Q: The target is a DivIVA domain-containing protein from Ornithinimicrobium.

Target sequence: MSDHEIPTVPVPEGVSETDLPTPGEFPTTRVHRGYATDQVDDLIEDVFEAVRTGEPAPEIAQVTFTGTLLTKGYEEGPVDAYLDQLSEAVGQEPTPEAE

Starting minibinder: GPPLPPNIPAFAAMTAKMSDAELKEMFKDYLDDALEELPKNLDVPELEEAVKDSKILAKKNPKKAPIIKDFIRRLEKIIKIAKAQ

Predicted starting complex, target first:
């Protein structure tokens, strides 16, 4: 029920879904801990849905992902780089700790 | 940034629903990937964390524990080889 505790911020006027960077296929890793793929996928879909419907988007900088255990996860670098692009496209600032 | 620690309870629930064959295949894939990285760039601390988390998983998943313990044994052999290099 209350898994929507991520803060949201309004999307700037004039941003449409087609302005958002298309996520590619992120490389995966199994033996190096990556991001839980479902959590990354869910965040991206939530942002696209918010833009599509004109609702406030999740504040990407406030999202943290669980590390994978024994299964493929998305490599952190490519996900972080994409999320920085997505943040910029929806008028959000990247996290101060995103390096 | 760095991910949060794995959600072991959720992973335990997932593995409890898997067939034995599915679980063995998941472990085999992990071990194959570790062996592939062994000559070049194996991250021993990550494998040691996987052993630690897998021991917790075995305690939480007693029906699968023999399969998980066999996985742990095999992973520890890879770690031993990596440390000897």
């Amino acid at each position: 029920m209350s898994d929507h505790e991520i803060p949201t911020v309004p999307v700037p006027e004039g941003v449409s879904e087609t302005d958002l960077p298309t996520p590619g296929e992120f490389p995966t890793t199994r033996v190096h801990r990556g991001y839980a793929t479902d959590q990354v996928d869910d965040l991206i879909e939530d942002v696209f849905e918010a833009v599509r419907t004109g609702e406030p988007a999740p504040e990407i900088a406030q999202v943290t992902f669980t590390g994978t255990l024994l299964t493929k996860g998305y490599e952190e670098g490519p996900v972080d780089a994409y999320l920085d692009q997505l943040s910029e496209a929806v008028g959000q600032e990247p996290t101060p700790e995103a390096e | 940034g760095p991910p949060l620690p794995p959600n072991i309870p959720a992973f335990a629930a997932m593995t409890a629903k898997m067939s034995d064959a599915e679980l063995k295949e998941m472990f085999k894939d992990y071990l194959d990937d570790a062996l592939e990285e062994l000559p070049k760039n194996l991250d021993v601390p990550e494998l040691e964390e996987a052993v630690k988390d897998s021991k917790i998983l075995a305690k939480k998943n007693p029906k699968k524990a023999p399969i998980i313990k066999d996985f742990i044994r095999r992973l520890e052999k890879i770690i031993k080889i990596a440390k000897a290099q």

A: All structures and binding effects here are computed by a model, not measured.

Q: The first candidate is F71D, in the binder's fourth helix, where F71 rests against target L70. How does it fare?

A: It is predicted to bind far worse than the start, and the model finds no reliable placement for it. Aspartate is short and charged, so it probably makes a poor partner for a leucine that phenylalanine can cover with its nonpolar ring.

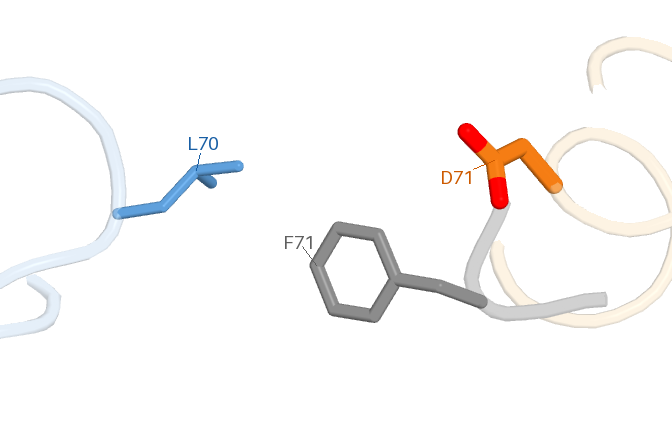
F71D beside target L70, overlaid on the earlier pose, with the old side chain gray, the new one orange and the target blue. These views use one predicted model apiece and draw its polar contacts as dashes; the text counts only contacts that most of the models share.

Q: Binder Y30, in helix 2, touches target R30, V31 and L70. What does Y30V do?

A: The calculation strongly disfavors it, leaving the bound arrangement uncertain. Valine is hydrophobic but much shorter, and likely cannot span the two stretches of target loop that the tyrosine reaches.

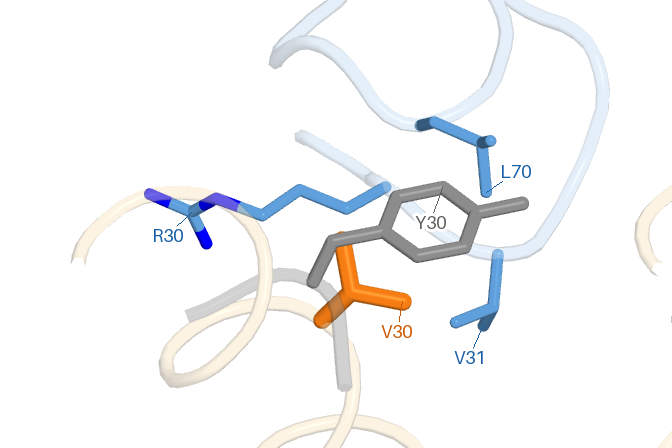
Y30V with target R30, V31 and L70.

Q: What about L57Y? Binder L57, in helix 3, has no consistent contact with the target.

A: By the model, this candidate is much less likely to bind, and no dependable complex emerges. Direct contacts don't explain that. The larger ring may disturb the binder's own packing.

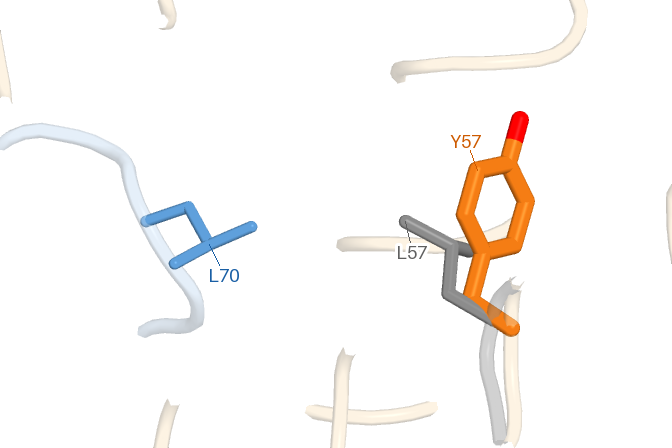
L57Y overlaid on the earlier pose, with target L70.

Q: Next is F11Y+A50T. In binder helix 1, F11 lies against target L69, L70 and T71, while A50, in helix 3, only grazes target L70.

A: The pair is predicted to bind better and becomes the running best. Y11 contacts target T68, L69 and T71, and hydrogen-bonds to T71 and the backbone of L69. T50 meets target L69. Elsewhere, binder L4, P6 and M14 pick up target T66, G67 and T71 respectively, while binder M26 loses T71. Tyrosine plausibly helps by keeping a ring while satisfying the loop's polar groups, but this comparison cannot divide the credit.

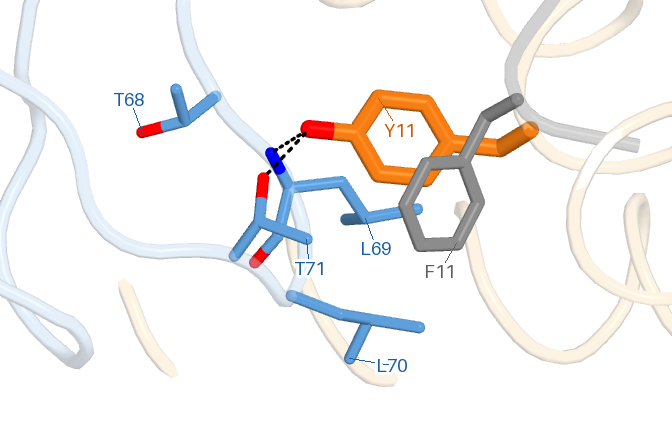
F11Y with target T68, L69, L70 and T71.

Q: With both edits carried forward, what happens with M26W, in helix 2, where the methionine touches target L70?

A: Predicted binding is far worse, with no trustworthy pose. A flexible methionine can mold itself around the leucine, whereas a rigid, bulky tryptophan probably crowds it.

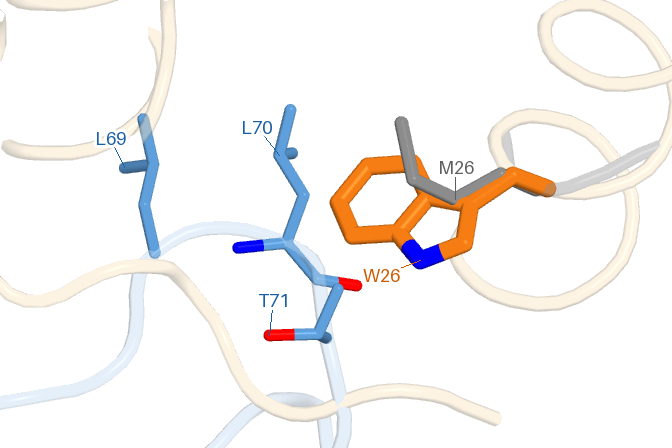
M26W overlaid on the earlier pose, with target L69, L70 and T71.

Q: P2E+M26D changes that same neighbor of target L70, along with P2, which brushes target E76 from the binder's opening loop. What is the result?

A: It is disfavored by the calculation. E2 forms a salt bridge with target R33, but D26 has no lasting target contact, and binder Y30 also loses target L70. Binder Y11 gains L70, and binder E46 gains target R33. The new contacts seem not to repay the loss of nonpolar cover around L70, though neither edit is tested alone.

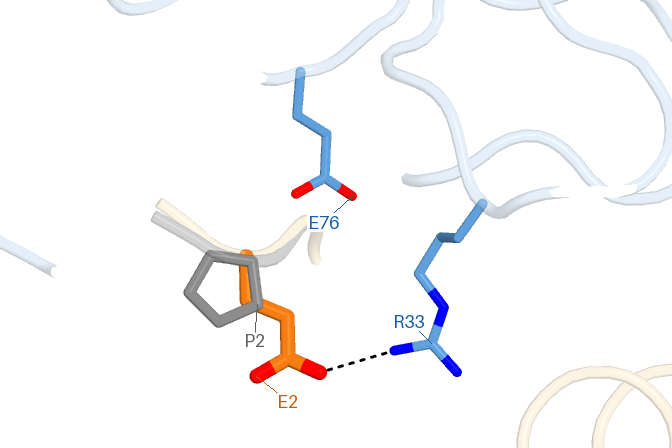
P2E with target R33 and E76.

Q: And P6A+T50I? P6, in the opening loop, sits against target G67, T68 and L69, and binder T50 touches L69 too.

A: Together they make binding much less likely, by the model, which cannot settle on a pose. Alanine may loosen a loop that proline stiffens, or isoleucine may fit poorly beside target L69. Either or both could be responsible.

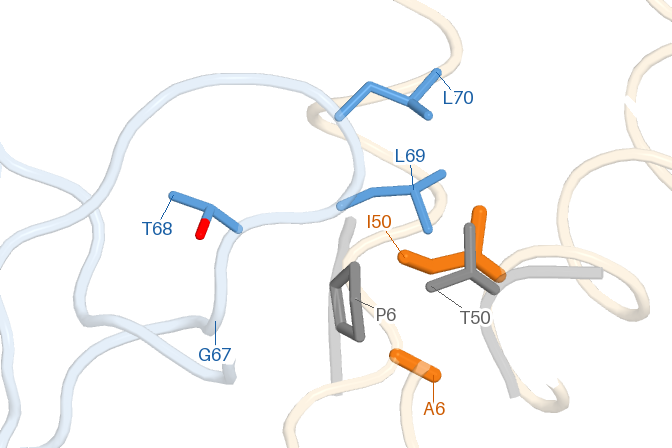
P6A+T50I overlaid on the earlier pose, with target G67, T68, L69 and L70.

Q: What if only that proline, lying along target G67 to L69, changes, as in P6Y?

A: This is strongly disfavored too, and yields no reliable complex. The position probably suits proline's compact ring and restricted backbone, and tyrosine supplies neither.

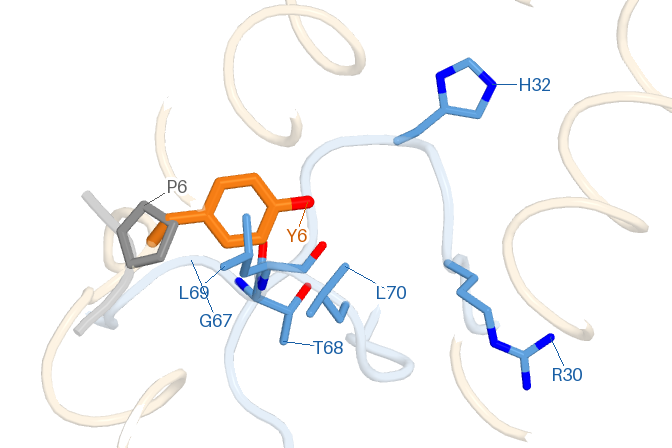
P6Y overlaid on the earlier pose, with target residues including G67, T68 and L69.

Q: Binder Y11 packs against target T68, L69 and T71 and hydrogen-bonds to the last two. How does Y11G do?

A: It is predicted to bind far worse, and its placement is uncertain. Glycine removes both ring and hydroxyl, which likely leaves a gap at the interface and may also destabilize helix 1.

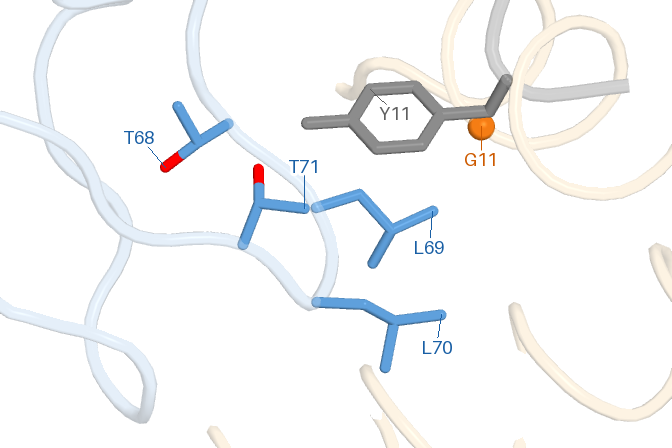
Y11G with target T68, L69, L70 and T71.

Q: In helix 2, binder D33 lies against target R30 and forms a salt bridge with it. What about D33G?

A: The calculation heavily disfavors it and offers no convincing pose. Losing the arginine's negative partner is a likely cause, although glycine's tendency to weaken helices could contribute.

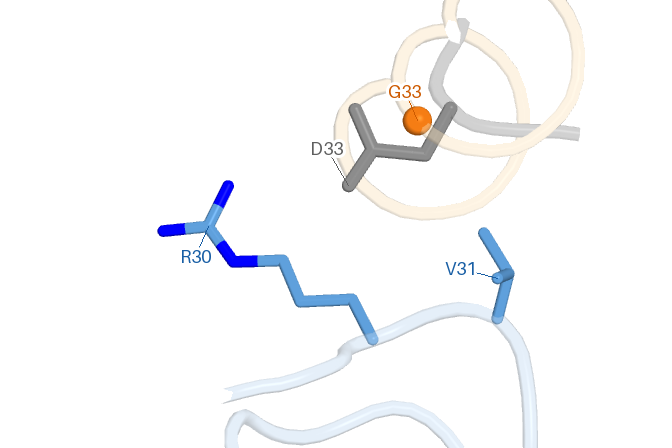
D33G with target R30 and V31.

Q: Next is P3K+Y11F. P3, in the opening loop, touches target Y35, G67 and E76, and Y11 has those hydrogen bonds to target L69 and T71.

A: Predicted binding is about the same, so the running best stays. K3 keeps the proline's partners, adds target R33 and makes a salt bridge with target E76. F11 contacts target L69, L70 and T71 without the hydrogen bonds. Among other shifts, binder T50 leaves target L69 to hydrogen-bond with R33. Gains and losses may cancel, or both edits may matter little. Set beside Y11G, this suggests that the ring matters more than the hydroxyl.

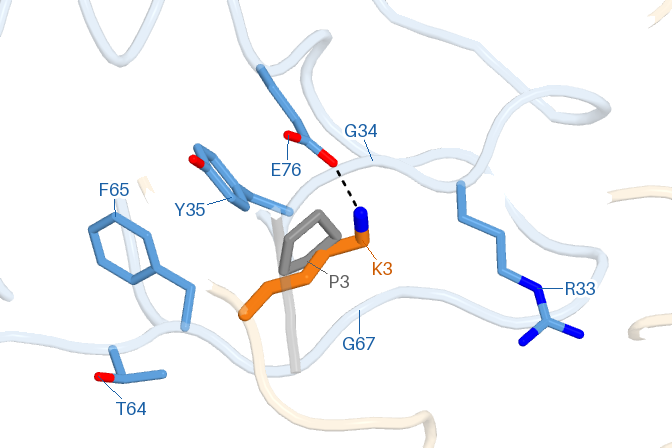
P3K with target residues including R33, Y35, G67 and E76.

Q: Binder T15, in helix 1, makes no regular target contact. What does T15I do?

A: The calculation favors it, and it joins F11Y+A50T in the running best. I15 only grazes target L70, while binder Y11 now packs against that leucine as well. So faint a contact explains little, but isoleucine may firm up the nonpolar surroundings of Y11.

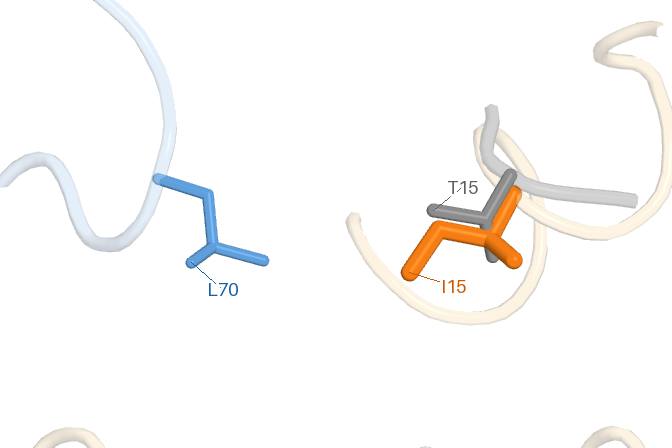
T15I with target L70.

Q: How about P2R+E46F? Binder P2 now touches target A98. E46, in helix 3, contacts target H32 and R33, hydrogen-bonding to H32 and the backbone of R33.

A: The model sees little difference, and neither edit is kept. R2 just skims target Y35 and T64. F46 gives up the hydrogen bonds and lies against target V31, H32 and R33. Binder D33, E37 and D43 gain contacts along that loop, while binder P6 loses target T68. The pair alone cannot show whether the edits are neutral or opposed.

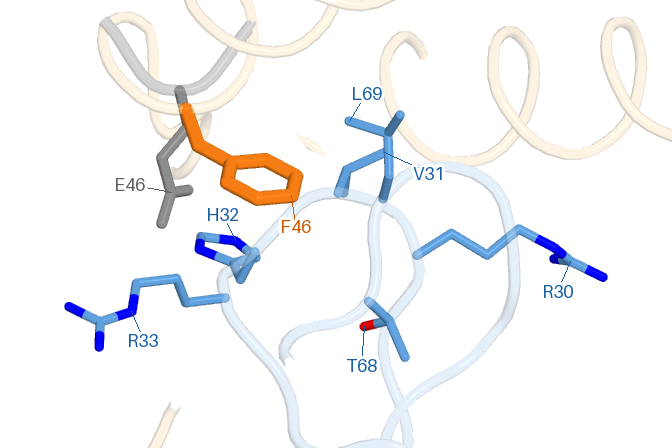
E46F with target residues including V31, H32 and R33.

Q: E37L+E46R replaces that same glutamate and also E37, in helix 2, which touches target V31 and hydrogen-bonds to target H32. Does it matter?

A: This candidate is about as likely to bind, by the model, so the running best holds. L37 rests on target V31 and H32. R46 hydrogen-bonds to the target backbone at V31, T68 and L69, and binder Y11 does so at L70. One set of interactions apparently replaces another of similar worth.

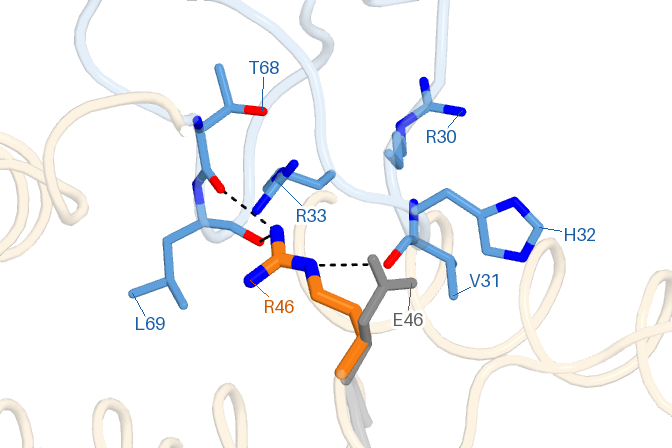
E46R with target residues including V31, T68 and L69.

Q: Binder S54, in helix 3, is only just within reach of target L70. What about S54G?

A: It leaves predicted binding essentially unchanged and is not carried forward. G54 has no persistent target contact, and binder D53 gains a salt bridge with target R33. The serine probably contributes little to the interface.

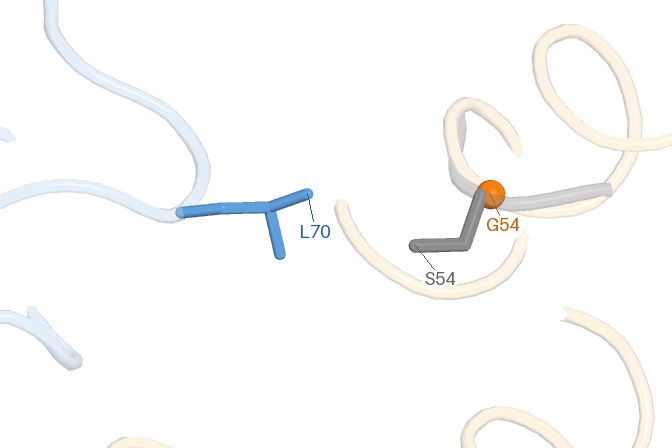
S54G with target L70.

Q: P3Y+P5R replaces two prolines in the opening loop. P3 now contacts target R33, Y35, G67 and E76, and P5 brushes target T66 and G67. How does it fare?

A: It is predicted to bind far worse. The loop shifts: Y3 keeps target Y35 but otherwise meets I60, F65, D80, L83 and T95, while the backbone of R5 pairs with target F65 and G67. Losses elsewhere include the salt bridge from binder D29 to target R30 and the contact of binder M14 with target T71. Removing both prolines may let the loop slip out of register at the expense of the wider interface.

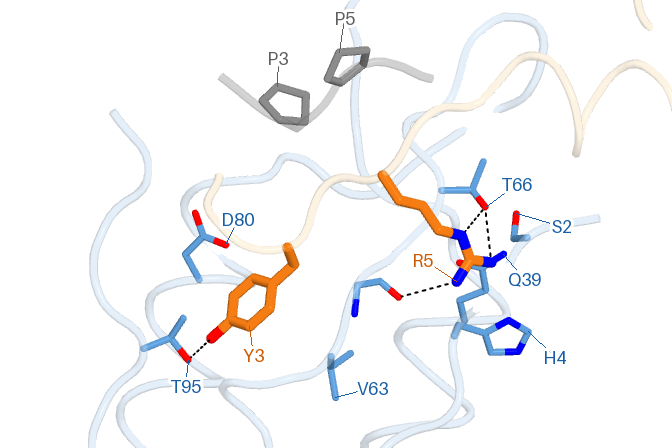
P3Y+P5R with the old binder overlaid on the new pose, showing target residues including T64, T66, D80 and T95.

Q: And P3R alone, at that same spot beside target R33, Y35, G67 and E76?

A: The calculation has no clear preference, so proline stays. R3 retains those partners, adding a salt bridge with target E76 and a hydrogen bond to the backbone of target R33. Binder D53 also pairs with R33. Exposed charge pairs may barely repay the cost of shedding water and ordering a long side chain, which would fit the candidate containing P3K too.

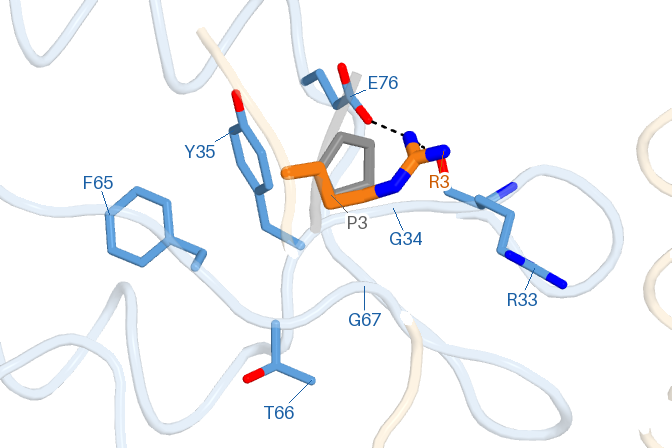
P3R with target residues including R33, Y35, G67 and E76.

Q: What does E46F do by itself, replacing the glutamate that hydrogen-bonds to target H32 and the backbone of R33?

A: It is predicted to bind better and becomes the running best. F46 lies against target V31, H32 and R33, while binder D33 gains target V31, and binder E37 and D43 pack against target H32. The broad ring probably fits this loop more snugly than glutamate. Since P2R+E46F makes no difference on the same background, P2R appears to offset the benefit.

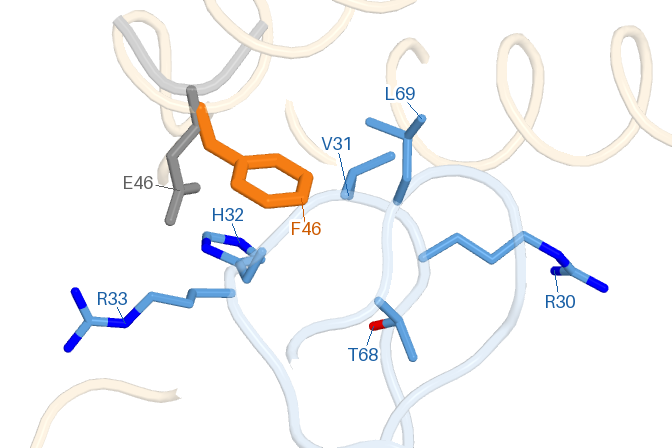
E46F with target residues including V31, H32 and R33.

Q: Which design is best overall?

A: The one carrying F11Y+T15I+E46F+A50T. It is predicted to bind far better than the start, with a confidently modelled interface.

Its sequence: GPPLPPNIPAYAAMIAKMSDAELKEMFKDYLDDALEELPKNLDVPFLEETVKDSKILAKKNPKKAPIIKDFIRRLEKIIKIAKAQ

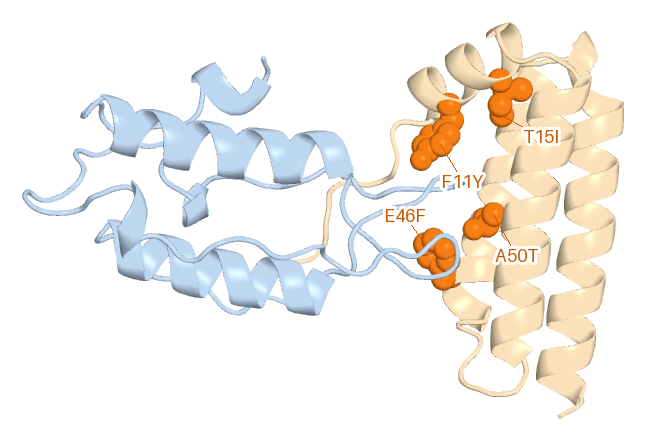
The final complex, with the target pale blue, the binder pale orange and side chains that differ from the start as orange spheres.

Q: What does this target want from a binder?

A: The predictions favor close, mostly nonpolar cover for two target loop segments. Target L69 and L70 are surrounded by binder P6, Y11, M26, F27, Y30, T50, D53 and F71, with I15 at the edge. Binder position 11 suits an aromatic ring, with tyrosine adding hydrogen bonds. Along target R30 to R33, the model favors aromatic rings at binder positions 30 and 46, with acidic D29 and D33 facing target R30. The binder's proline-rich opening loop completes the site, pairing the backbone of L4 with target F65 and G67.

The predictions argue against stripping down binder Y11, Y30 or D33, putting aspartate beside target L70, placing large rings at binder positions 6, 26 or 57, and making P3Y+P5R together. Extra salt bridges from the opening loop bring no predicted gain in these candidates.